A proline sits at the end of one of the target's helices, its ring offering a small nonpolar surface with no backbone NH to satisfy. Just past it, the chain turns through a glycine into a loop. This stretch lies in the binding site studied here, on an immunity protein Imm33 domain-containing protein from Enterovibrio, of which the sequence below may be a single domain. The binder is a 75-residue minibinder. All structures and outcomes come from computer prediction, and real binding may differ.

Target: MTQHTELNGNSSHSPILLGYVIVNKKLIDDGKSIGYFYRETPDSSEDSGWRFFTGEETQEFVDNAENFVLYSASKLAALHPAILPFLGLNAPVELEWYEDDYVLVEEA

Starting binder: RRRRRFRRSRRRRRVKLNESTLAEFFRQQGEDGIRAYLELLEEVKEIAEEEGGDPDTIELFEYYWEFMEEIFREQ

In silico complex, binder last:
């Protein structure tokens, strides 16, 4: 039996696994609420793969990279604590605000 | 580079995550995943406390801390 013996083990040196997220600046600067977020394959080792939106953006807004910033996952969670239960979910995953909580969104 | 953001035209299924379902996701990640998430929770709490955090936010953190720690103890 061959196990994966690479250092997949304990990474207790790192204070967080999530690192950074990409987030609409309005969620940080303008008091907007998070209405939609998803996790995809990261761009780099420090990128968690999480992307956060108000849910009201136009496609033109989203296409403009200057509207988004790389931001600490823990700082974002402290500012928007309702996302906290979901941050450990593995990609791919997609969530939206519905009624009174975030729900998973799946293709039917 | 961008990804498709919203799905307005297709049938979409909404799935609520209850505590039982969430616990199962974390158990499947193993001790390393649970420990890493607990470290995130601790960092979030420290930030919230340093910035005069809203008591409701701190209570939410404490709720999920206890939730995750119980899962960790069961490992």
């Amino acid at each position: 039996m061959t196990q994966h013996t690479e250092l997949n083990g304990n990474s207790s040196h790192s204070p967080i696994l999530l690192g950074y997220v990409i987030v609409n600046k309005k969620l940080i600067d303008d008091g907007k609420s998070i209405g939609y977020f998803y996790r995809e394959t990261p761009d780099s080792s420090e990128d968690s793969g999480w992307r956060f939106f108000t849910g009201e953006e136009t496609q033109e807004f989203v296409d403009n990279a200057e509207n988004f910033v790389l931001y600490s996952a823990s700082k974002l969670a402290a500012l928007h604590p309702a996302i906290l239960p979901f941050l450990g979910l593995n990609a791919p995953v997609e969530l939206e605000w519905y009624e009174d909580d975030y729900v998973l969104v799946e293709e039917a | 580079r961008r990804r498709r953001r919203f799905r307005r035209s297709r049938r979409r299924r909404r799935v609520k995550l209850n505590e039982s379902t969430l616990a199962e996701f974390f158990r499947q990640q193993g001790e390393d995943g649970i420990r890493a998430y607990l470290e995130l929770l601790e960092e979030v709490k420290e930030i919230a406390e340093e910035e005069g955090g809203d008591p409701d936010t701190i209570e939410l953190f404490e709720y999920y801390w206890e939730f995750m720690e119980e899962i960790f103890r069961e490992q």

The proline is the target's P85, and the glycine its G88. The binder's three helices cover this region and the neighbouring helix around target S74. A short binder strand pairs with the target strand running from L104 to E106, and an arginine-rich tail extends towards target Y36 and Y38. Every swap is in the binder, and each variant is built on and compared with the current lead, initially the starting design.

## R5Y/F6H/D32H

In the binder's tail, R5 rests against target Y38, and F6 against target Y36 and G55. D32, in the second helix, has no lasting contact. With all three swapped, the modelled interface holds level, so the starting design stays. Y5 only grazes target Q59, H6 keeps the Y36 contact, and H32 remains uninvolved. Binder R13 gains a salt bridge to target E106, with no net benefit.

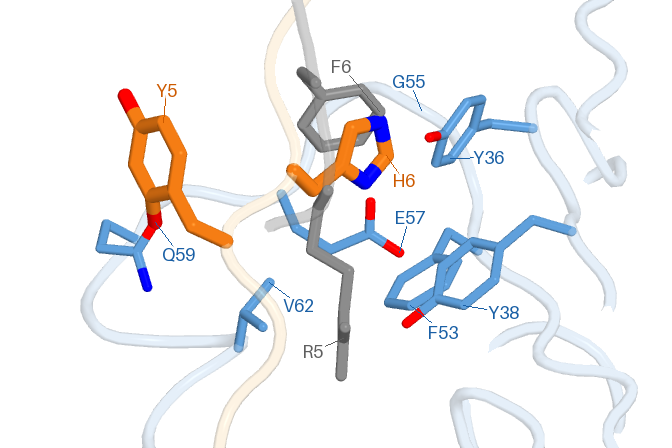
R5Y and F6H near target Y36, Y38, G55 and Q59, with old side chains in gray, new ones in orange and target residues in blue. Here and below, any dashes link polar atoms that lie close in one sampled model; the discussion ignores those that don't recur across predictions.

## R14I/E39N

R14, on the binder's strand, forms a salt bridge with target E96 and lies against Y98 and V103, while E39 in the second helix just brushes target P15. The modelled interface is essentially unchanged, and neither swap is kept. I14 retains only V103, and N39 has no steady partner. The R13 salt bridge appears again and binder V15 meets target L104, which may offset the losses.

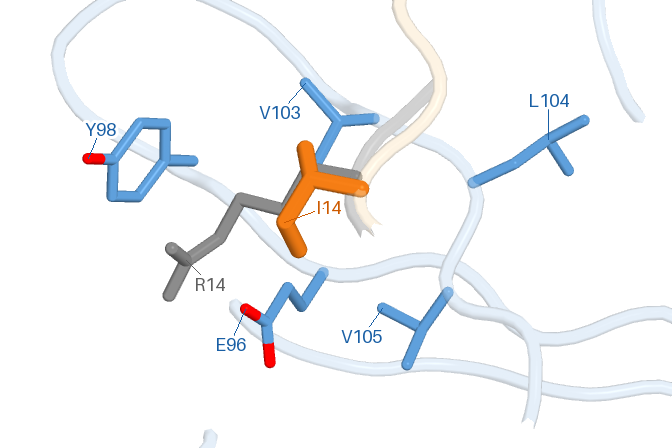
R14I beside target E96, Y98 and V103.

## R4L/R5P/Y64I

The tail's R4 has no steady partner, R5 leans on target Y38, and Y64 in the third helix touches target P85. The modelled interface improves, making this the current lead. L4 and P5 make only light contacts, with target V62 and with Y38 and F53 respectively. I64 reaches target L84 as well as P85, binder V44 also meets L84, and R13 bridges to target E106. A compact branched side chain may fit this nonpolar patch better than tyrosine, though the swaps cannot be credited separately.

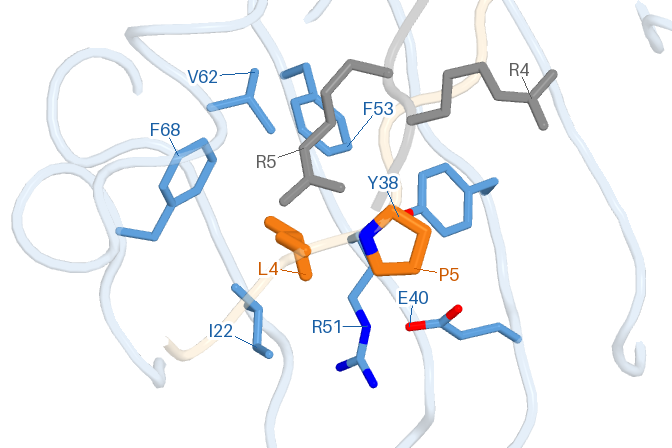
R4L and R5P near target Y38, F53 and V62, with the old binder overlaid on the new pose.

## V44L

V44, in the second helix, nestles among target S74, A77, A78 and L84. Leucine leaves the modelled interface about where it was, and valine stays. L44 misses A78, and its neighbours L40, E43 and I47 give up contacts with target A73 or S74. The first helix meanwhile gains contacts with target F86 and L89, so the longer side chain seems to trade one set for another.

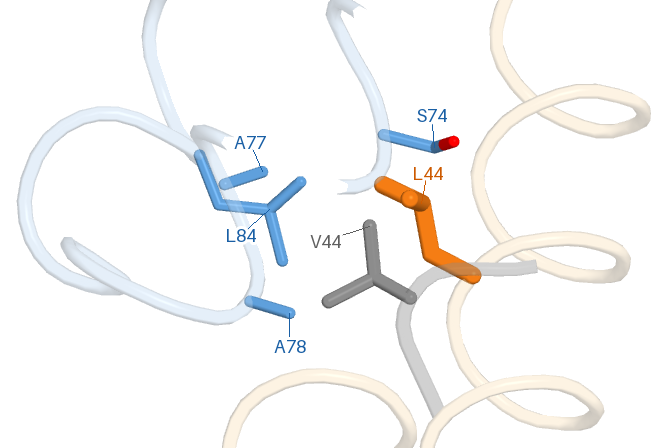
V44L among target S74, A77, A78 and L84.

## V15A/E43Q

Binder V15 hydrogen-bonds backbone to backbone with target L104 and lays its side chain against E106. E43, in the second helix, hydrogen-bonds to target S74. This time the modelled interface deteriorates, and the pair is dropped. A15 keeps the strand pairing but loses E106, as does the R13 salt bridge. Q43 touches S74 without the hydrogen bond, perhaps because an amide is a weaker acceptor than a carboxylate. Either swap could be responsible.

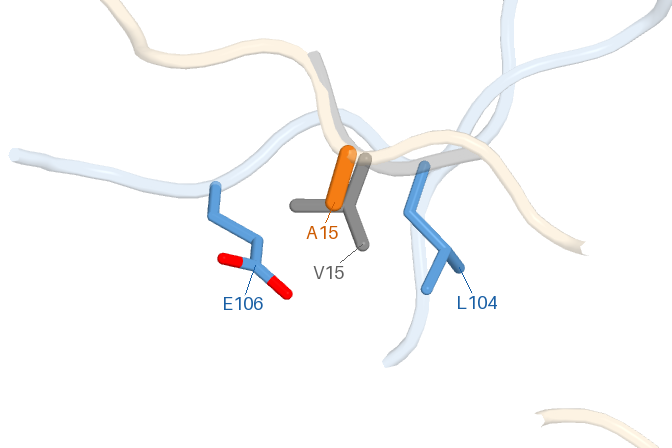
V15A next to target L104 and E106.

## R8V/K16I

R8 in the tail skims target Y36, G55, E94 and E96, and K16, just after the strand, skims target V103. Replacing both makes the modelled interface deteriorate, so the current lead stands. Neither new residue finds a steady contact, and binder R13 loses its salt bridge. Such faint original contacts explain little, though removing positive charge near an acidic surface may matter.

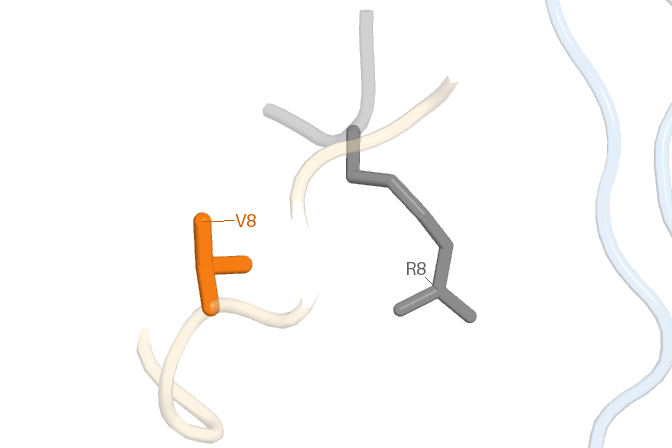
R8V, with the old binder overlaid on the new pose and no target residue near enough to draw.

## L4M/L41D

The tail's L4 lightly touches target V62, and L41 in the second helix sits against target L84. The modelled interface deteriorates sharply, and the variant is discarded. The prediction no longer places the binder reliably, so there are no new contacts to interpret. Aspartate is the likelier cause, since burying a charge against leucine costs it its water and offers no partner in return, but it is not tested alone.

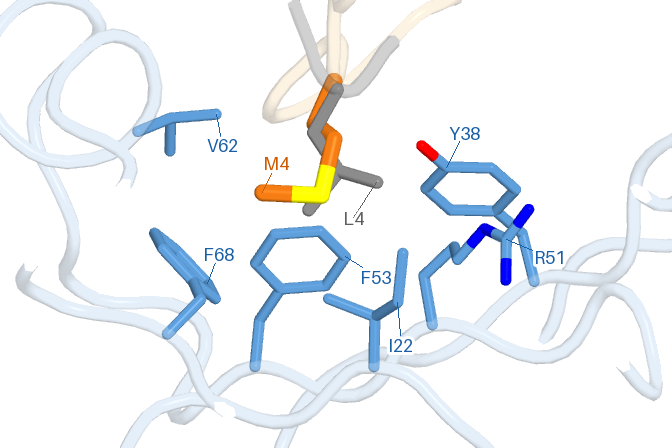
L4M near target I22, Y38, V62 and F68.

## F6M/F26Y

In the current lead, the tail's F6 contacts target V62, and F26 in the first helix lies over target G88. With these swaps the modelled interface improves, and both carry forward. M6 merely grazes target Q59. Y26, however, hydrogen-bonds to the backbone of target P85 and G88 and extends its contact to L89, while binder Q29 gains L89 and a hydrogen bond to the target's N90 backbone. The added hydroxyl is the plausible source of the gain, as backbone groups at a helix end often lack partners.

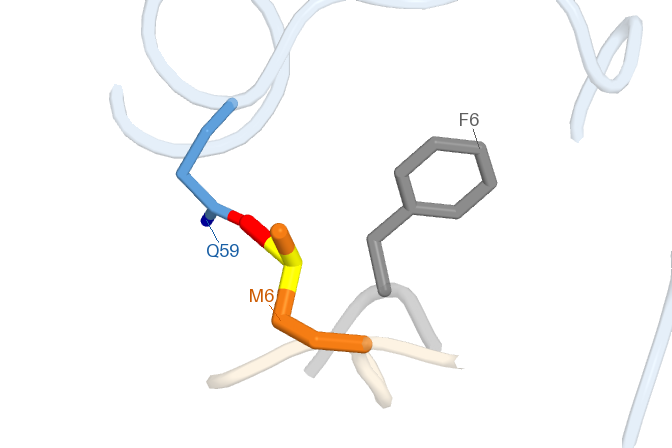
F6M near target Q59, with the old binder overlaid on the new pose.

## R12V/Q29Y

R12, on the binder's strand, bridges to target E94 and touches V105. Q29, in the first helix, hydrogen-bonds to the backbone of target G88 and N90 and contacts L89 and N90. The modelled interface deteriorates, and both original residues stay. V12 keeps V105 but cannot form a salt bridge. Y29 preserves the hydrogen bonds and reaches target I16, yet it loses L89, as do binder L22 and Y26. The lost charge, crowding by the ring, or both may be the cause.

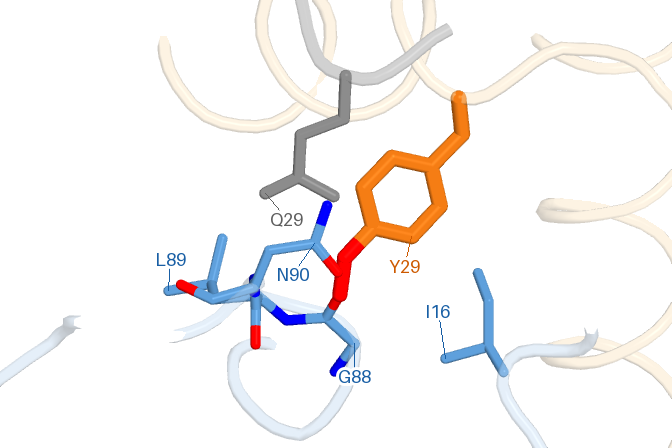
Q29Y beside target I16, G88, L89 and N90.

## M6K

M6, in the tail, has only a glancing contact with target Q59. Lysine makes no appreciable difference to the modelled interface and is not adopted. K6 brushes the same residue. Since charged and nonpolar side chains do equally well, this position probably contributes little, which supports Y26 as the useful half of F6M/F26Y.

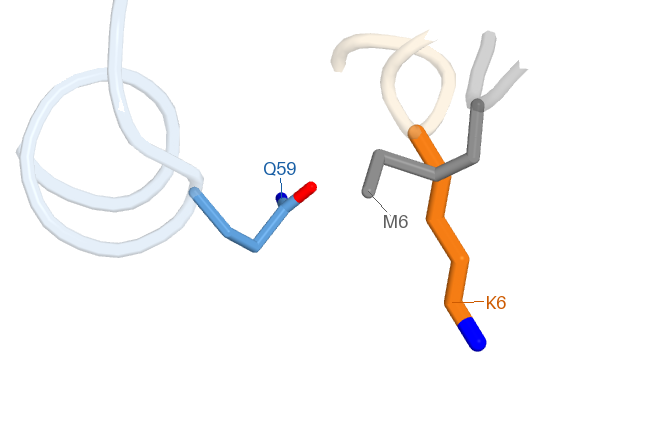
M6K near target Q59.

## V44L with Y26 in place

V44 still contacts target S74, A77, A78 and L84, but the current lead now carries M6 and Y26. In this setting, leucine makes the modelled interface deteriorate and is set aside. L44 retains only S74, binder L40 loses target A73, and I47 loses target K75 and A78. New contacts from binder R3, R8 and R12 do not compensate. Leucine may push the helices apart in both settings, with the first helix having less to gain this time.

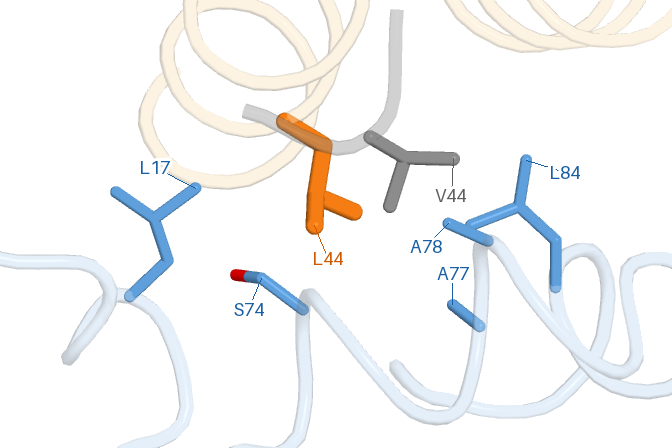
V44L with target S74, A77, A78 and L84 around it.

## R7Y

The tail's R7 lies against target Y36 and forms a salt bridge with E96. The modelled interface comes out much the same with tyrosine, and the current lead is retained. Y7 has no steady contact at all, which suggests that the arginine's interactions are worth little. An exposed salt bridge on a flexible segment competes with water.

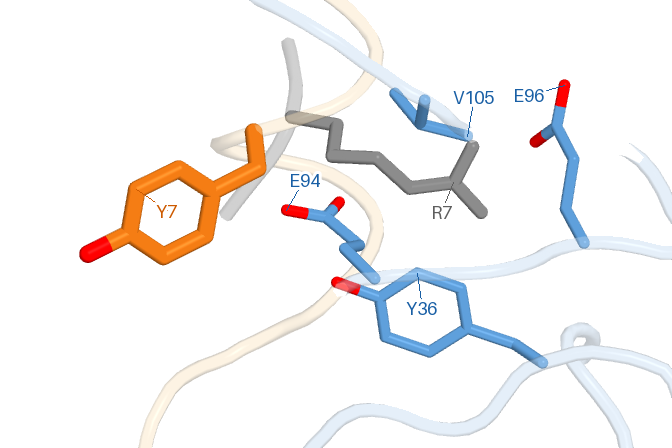
R7Y near target Y36, E94 and E96.

## Y26F/L41I

Binder Y26 hydrogen-bonds to the backbone of target P85 and G88 and touches G88 and L89, while L41 contacts target L84. The result is a large deterioration of the modelled interface, and the variant goes no further. I41 still meets L84, but F26 keeps only its nonpolar contact with G88. Binder L22 and Q29 lose target L89, and Q29 loses its bond to N90. This largely reverses what came with F26Y, again pointing to the hydroxyl, although a share for L41I cannot be excluded.

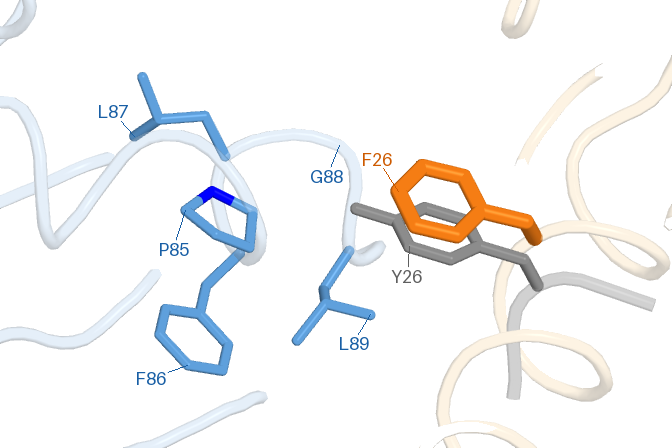
Y26F beside target P85, G88 and L89.

## L60Y

L60, in the third helix, touches target P81. Tyrosine improves the modelled interface and joins the current lead. Y60 spans both P81 and P85, and as the only swap it earns the credit. Aromatic faces stack well against proline rings, which probably explains the fit. Farther away, binder R7 gains a backbone hydrogen bond to target Y36, and R12 and K16 form salt bridges to target E107 and E99.

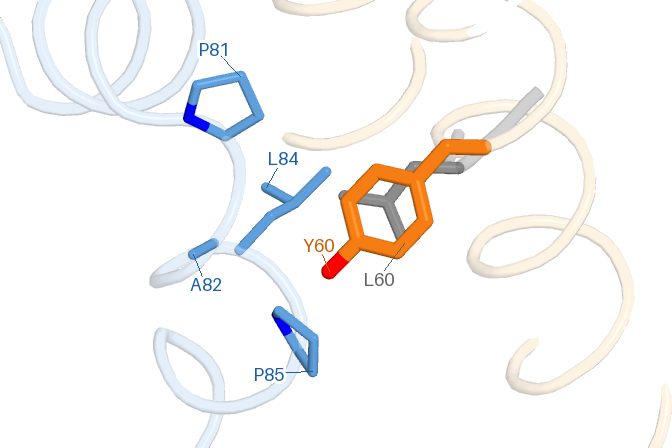
L60Y alongside target P81 and P85.

## E43R/V44I

These neighbours in the second helix share target S74: E43 hydrogen-bonds to it, and V44 touches it along with A77, A78 and L84. Swapping both causes the modelled interface to deteriorate, so neither is kept. R43 only skims S74, and I44 loses every other partner. Binder L40 loses target A73, and backbone-directed hydrogen bonds from R7 and Y37 disappear. The lost acceptor and the extra bulk are both plausible causes.

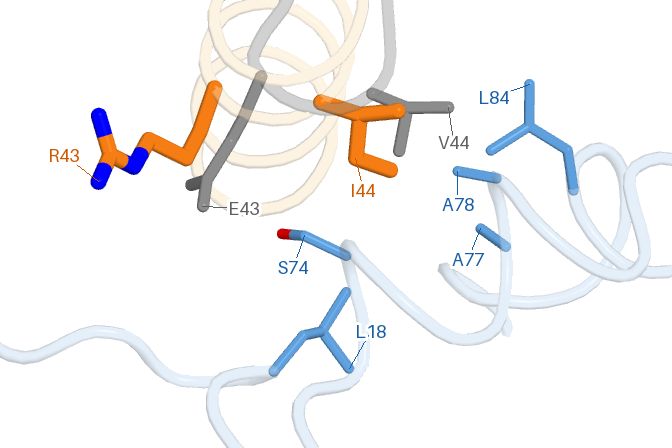
E43R and V44I facing target S74, A77, A78 and L84.

## Y37F/L41I

Y37, in the second helix, hydrogen-bonds to the backbone of target L84 and P85 and touches L87 and G88. L41, a turn along, meets target L84. Here the modelled interface improves, and the pair becomes the current lead. F37 gives up the hydrogen bonds but contacts target L18, L84, P85, L87 and G88, perhaps settling more snugly without a hydroxyl to accommodate. I41 keeps L84. Binder R8 and R12 gain contacts as M6 and R7 lose some. Isoleucine is evidently tolerated at 41, making Y26F the likelier cause of the earlier drop.

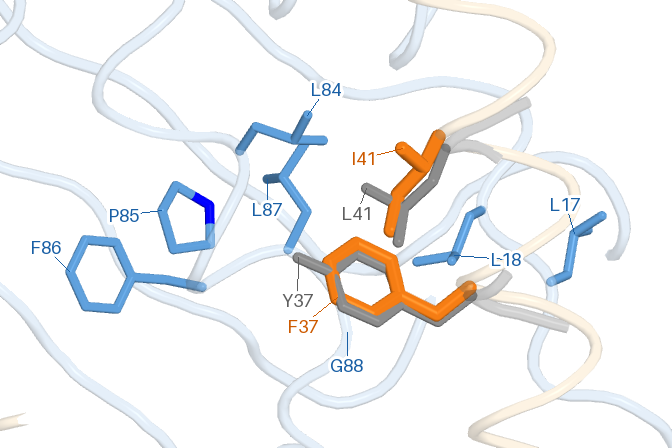
Y37F and L41I against target L18, L84, P85, L87 and G88.

## R14I/L22F/D54P

On the binder's strand, R14 bridges to target E96 and touches Y98 and V103. L22 in the first helix contacts target P85 and L89, and the loop residue D54 has no steady partner. The modelled interface deteriorates, leaving the current lead in place. I14 loses the salt bridge, F22 exchanges L89 for F86, and P54 reaches target P81, while binder F37 loses target L18 and the tail sheds contacts. Because R14I appeared earlier without harm, suspicion leans towards the bulkier F22 or the rigid P54.

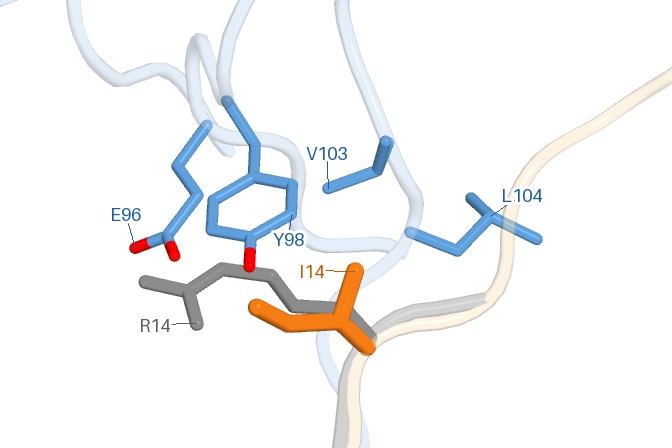
R14I near target E96, Y98 and V103.

## R11L/V15T

R11, just before the binder's strand, lightly touches target E106, E107 and A108. V15 pairs with the backbone of target L104 and contacts E106. The modelled interface neither improves nor deteriorates noticeably, and the swaps are left out. L11 forms a backbone hydrogen bond with A108, T15 keeps the pairing but loses E106, and the tail rearranges its contacts. That side-chain contact with E106 therefore looks dispensable, at least here.

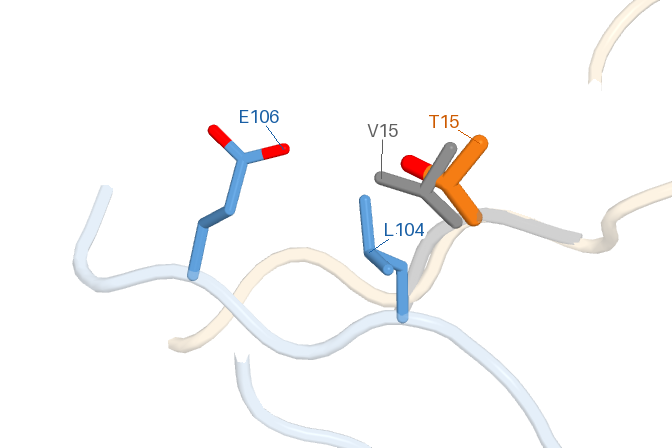
V15T beside target L104 and E106.

## What the target wants

The best design overall is the one reached with Y37F/L41I, carrying R4L/R5P/F6M/F26Y/Y37F/L41I/L60Y/Y64I. Its modelled interface is greatly improved over the start and is predicted with confidence.

Final binder: RRRLPMRRSRRRRRVKLNESTLAEFYRQQGEDGIRAFLELIEEVKEIAEEEGGDPDTIEYFEYIWEFMEEIFREQ

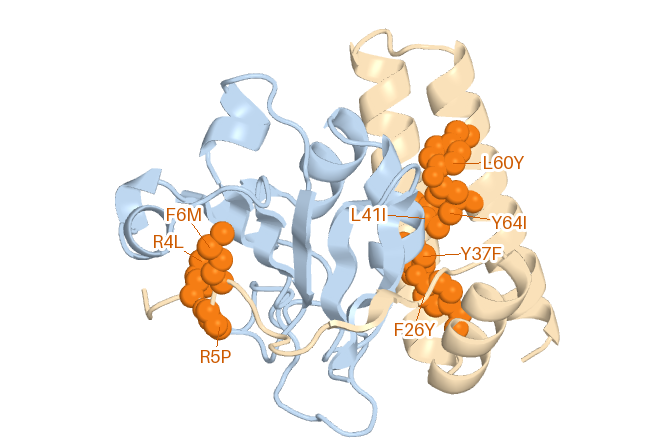
The whole final complex, with the target in pale blue, the binder in pale orange and side chains that differ from the start as orange spheres.

The predictions favor a nonpolar cover for the target surface from P81 to L89. On the binder, that means tyrosine at 60 across the prolines, phenylalanine at 37, leucine or isoleucine at 41, and isoleucine at 64, supported by L22, L40 and F61. Hydroxyls appear to matter according to placement: position 26 favors a tyrosine that bonds to the target backbone at P85 and G88, with Q29 alongside, whereas 37 does well without one.

Against the target helix from S74 to A78, the predictions favor a small valine at binder position 44 and a glutamate at 43 to hydrogen-bond with S74. The binder's strand pairs through the backbone of R13 and V15 with target E106 and L104. Nearby basic residues suit the target's glutamates, though individual salt bridges seem replaceable, and tail positions 6 and 7 are tolerant.

The changes to avoid, on these predictions, are a charge at 41, loss of the hydroxyl at 26 and extra bulk at 44. Larger rings at 22 or 29, and removing several positive charges around the strand at once, also call for caution, though those were tried only in combination.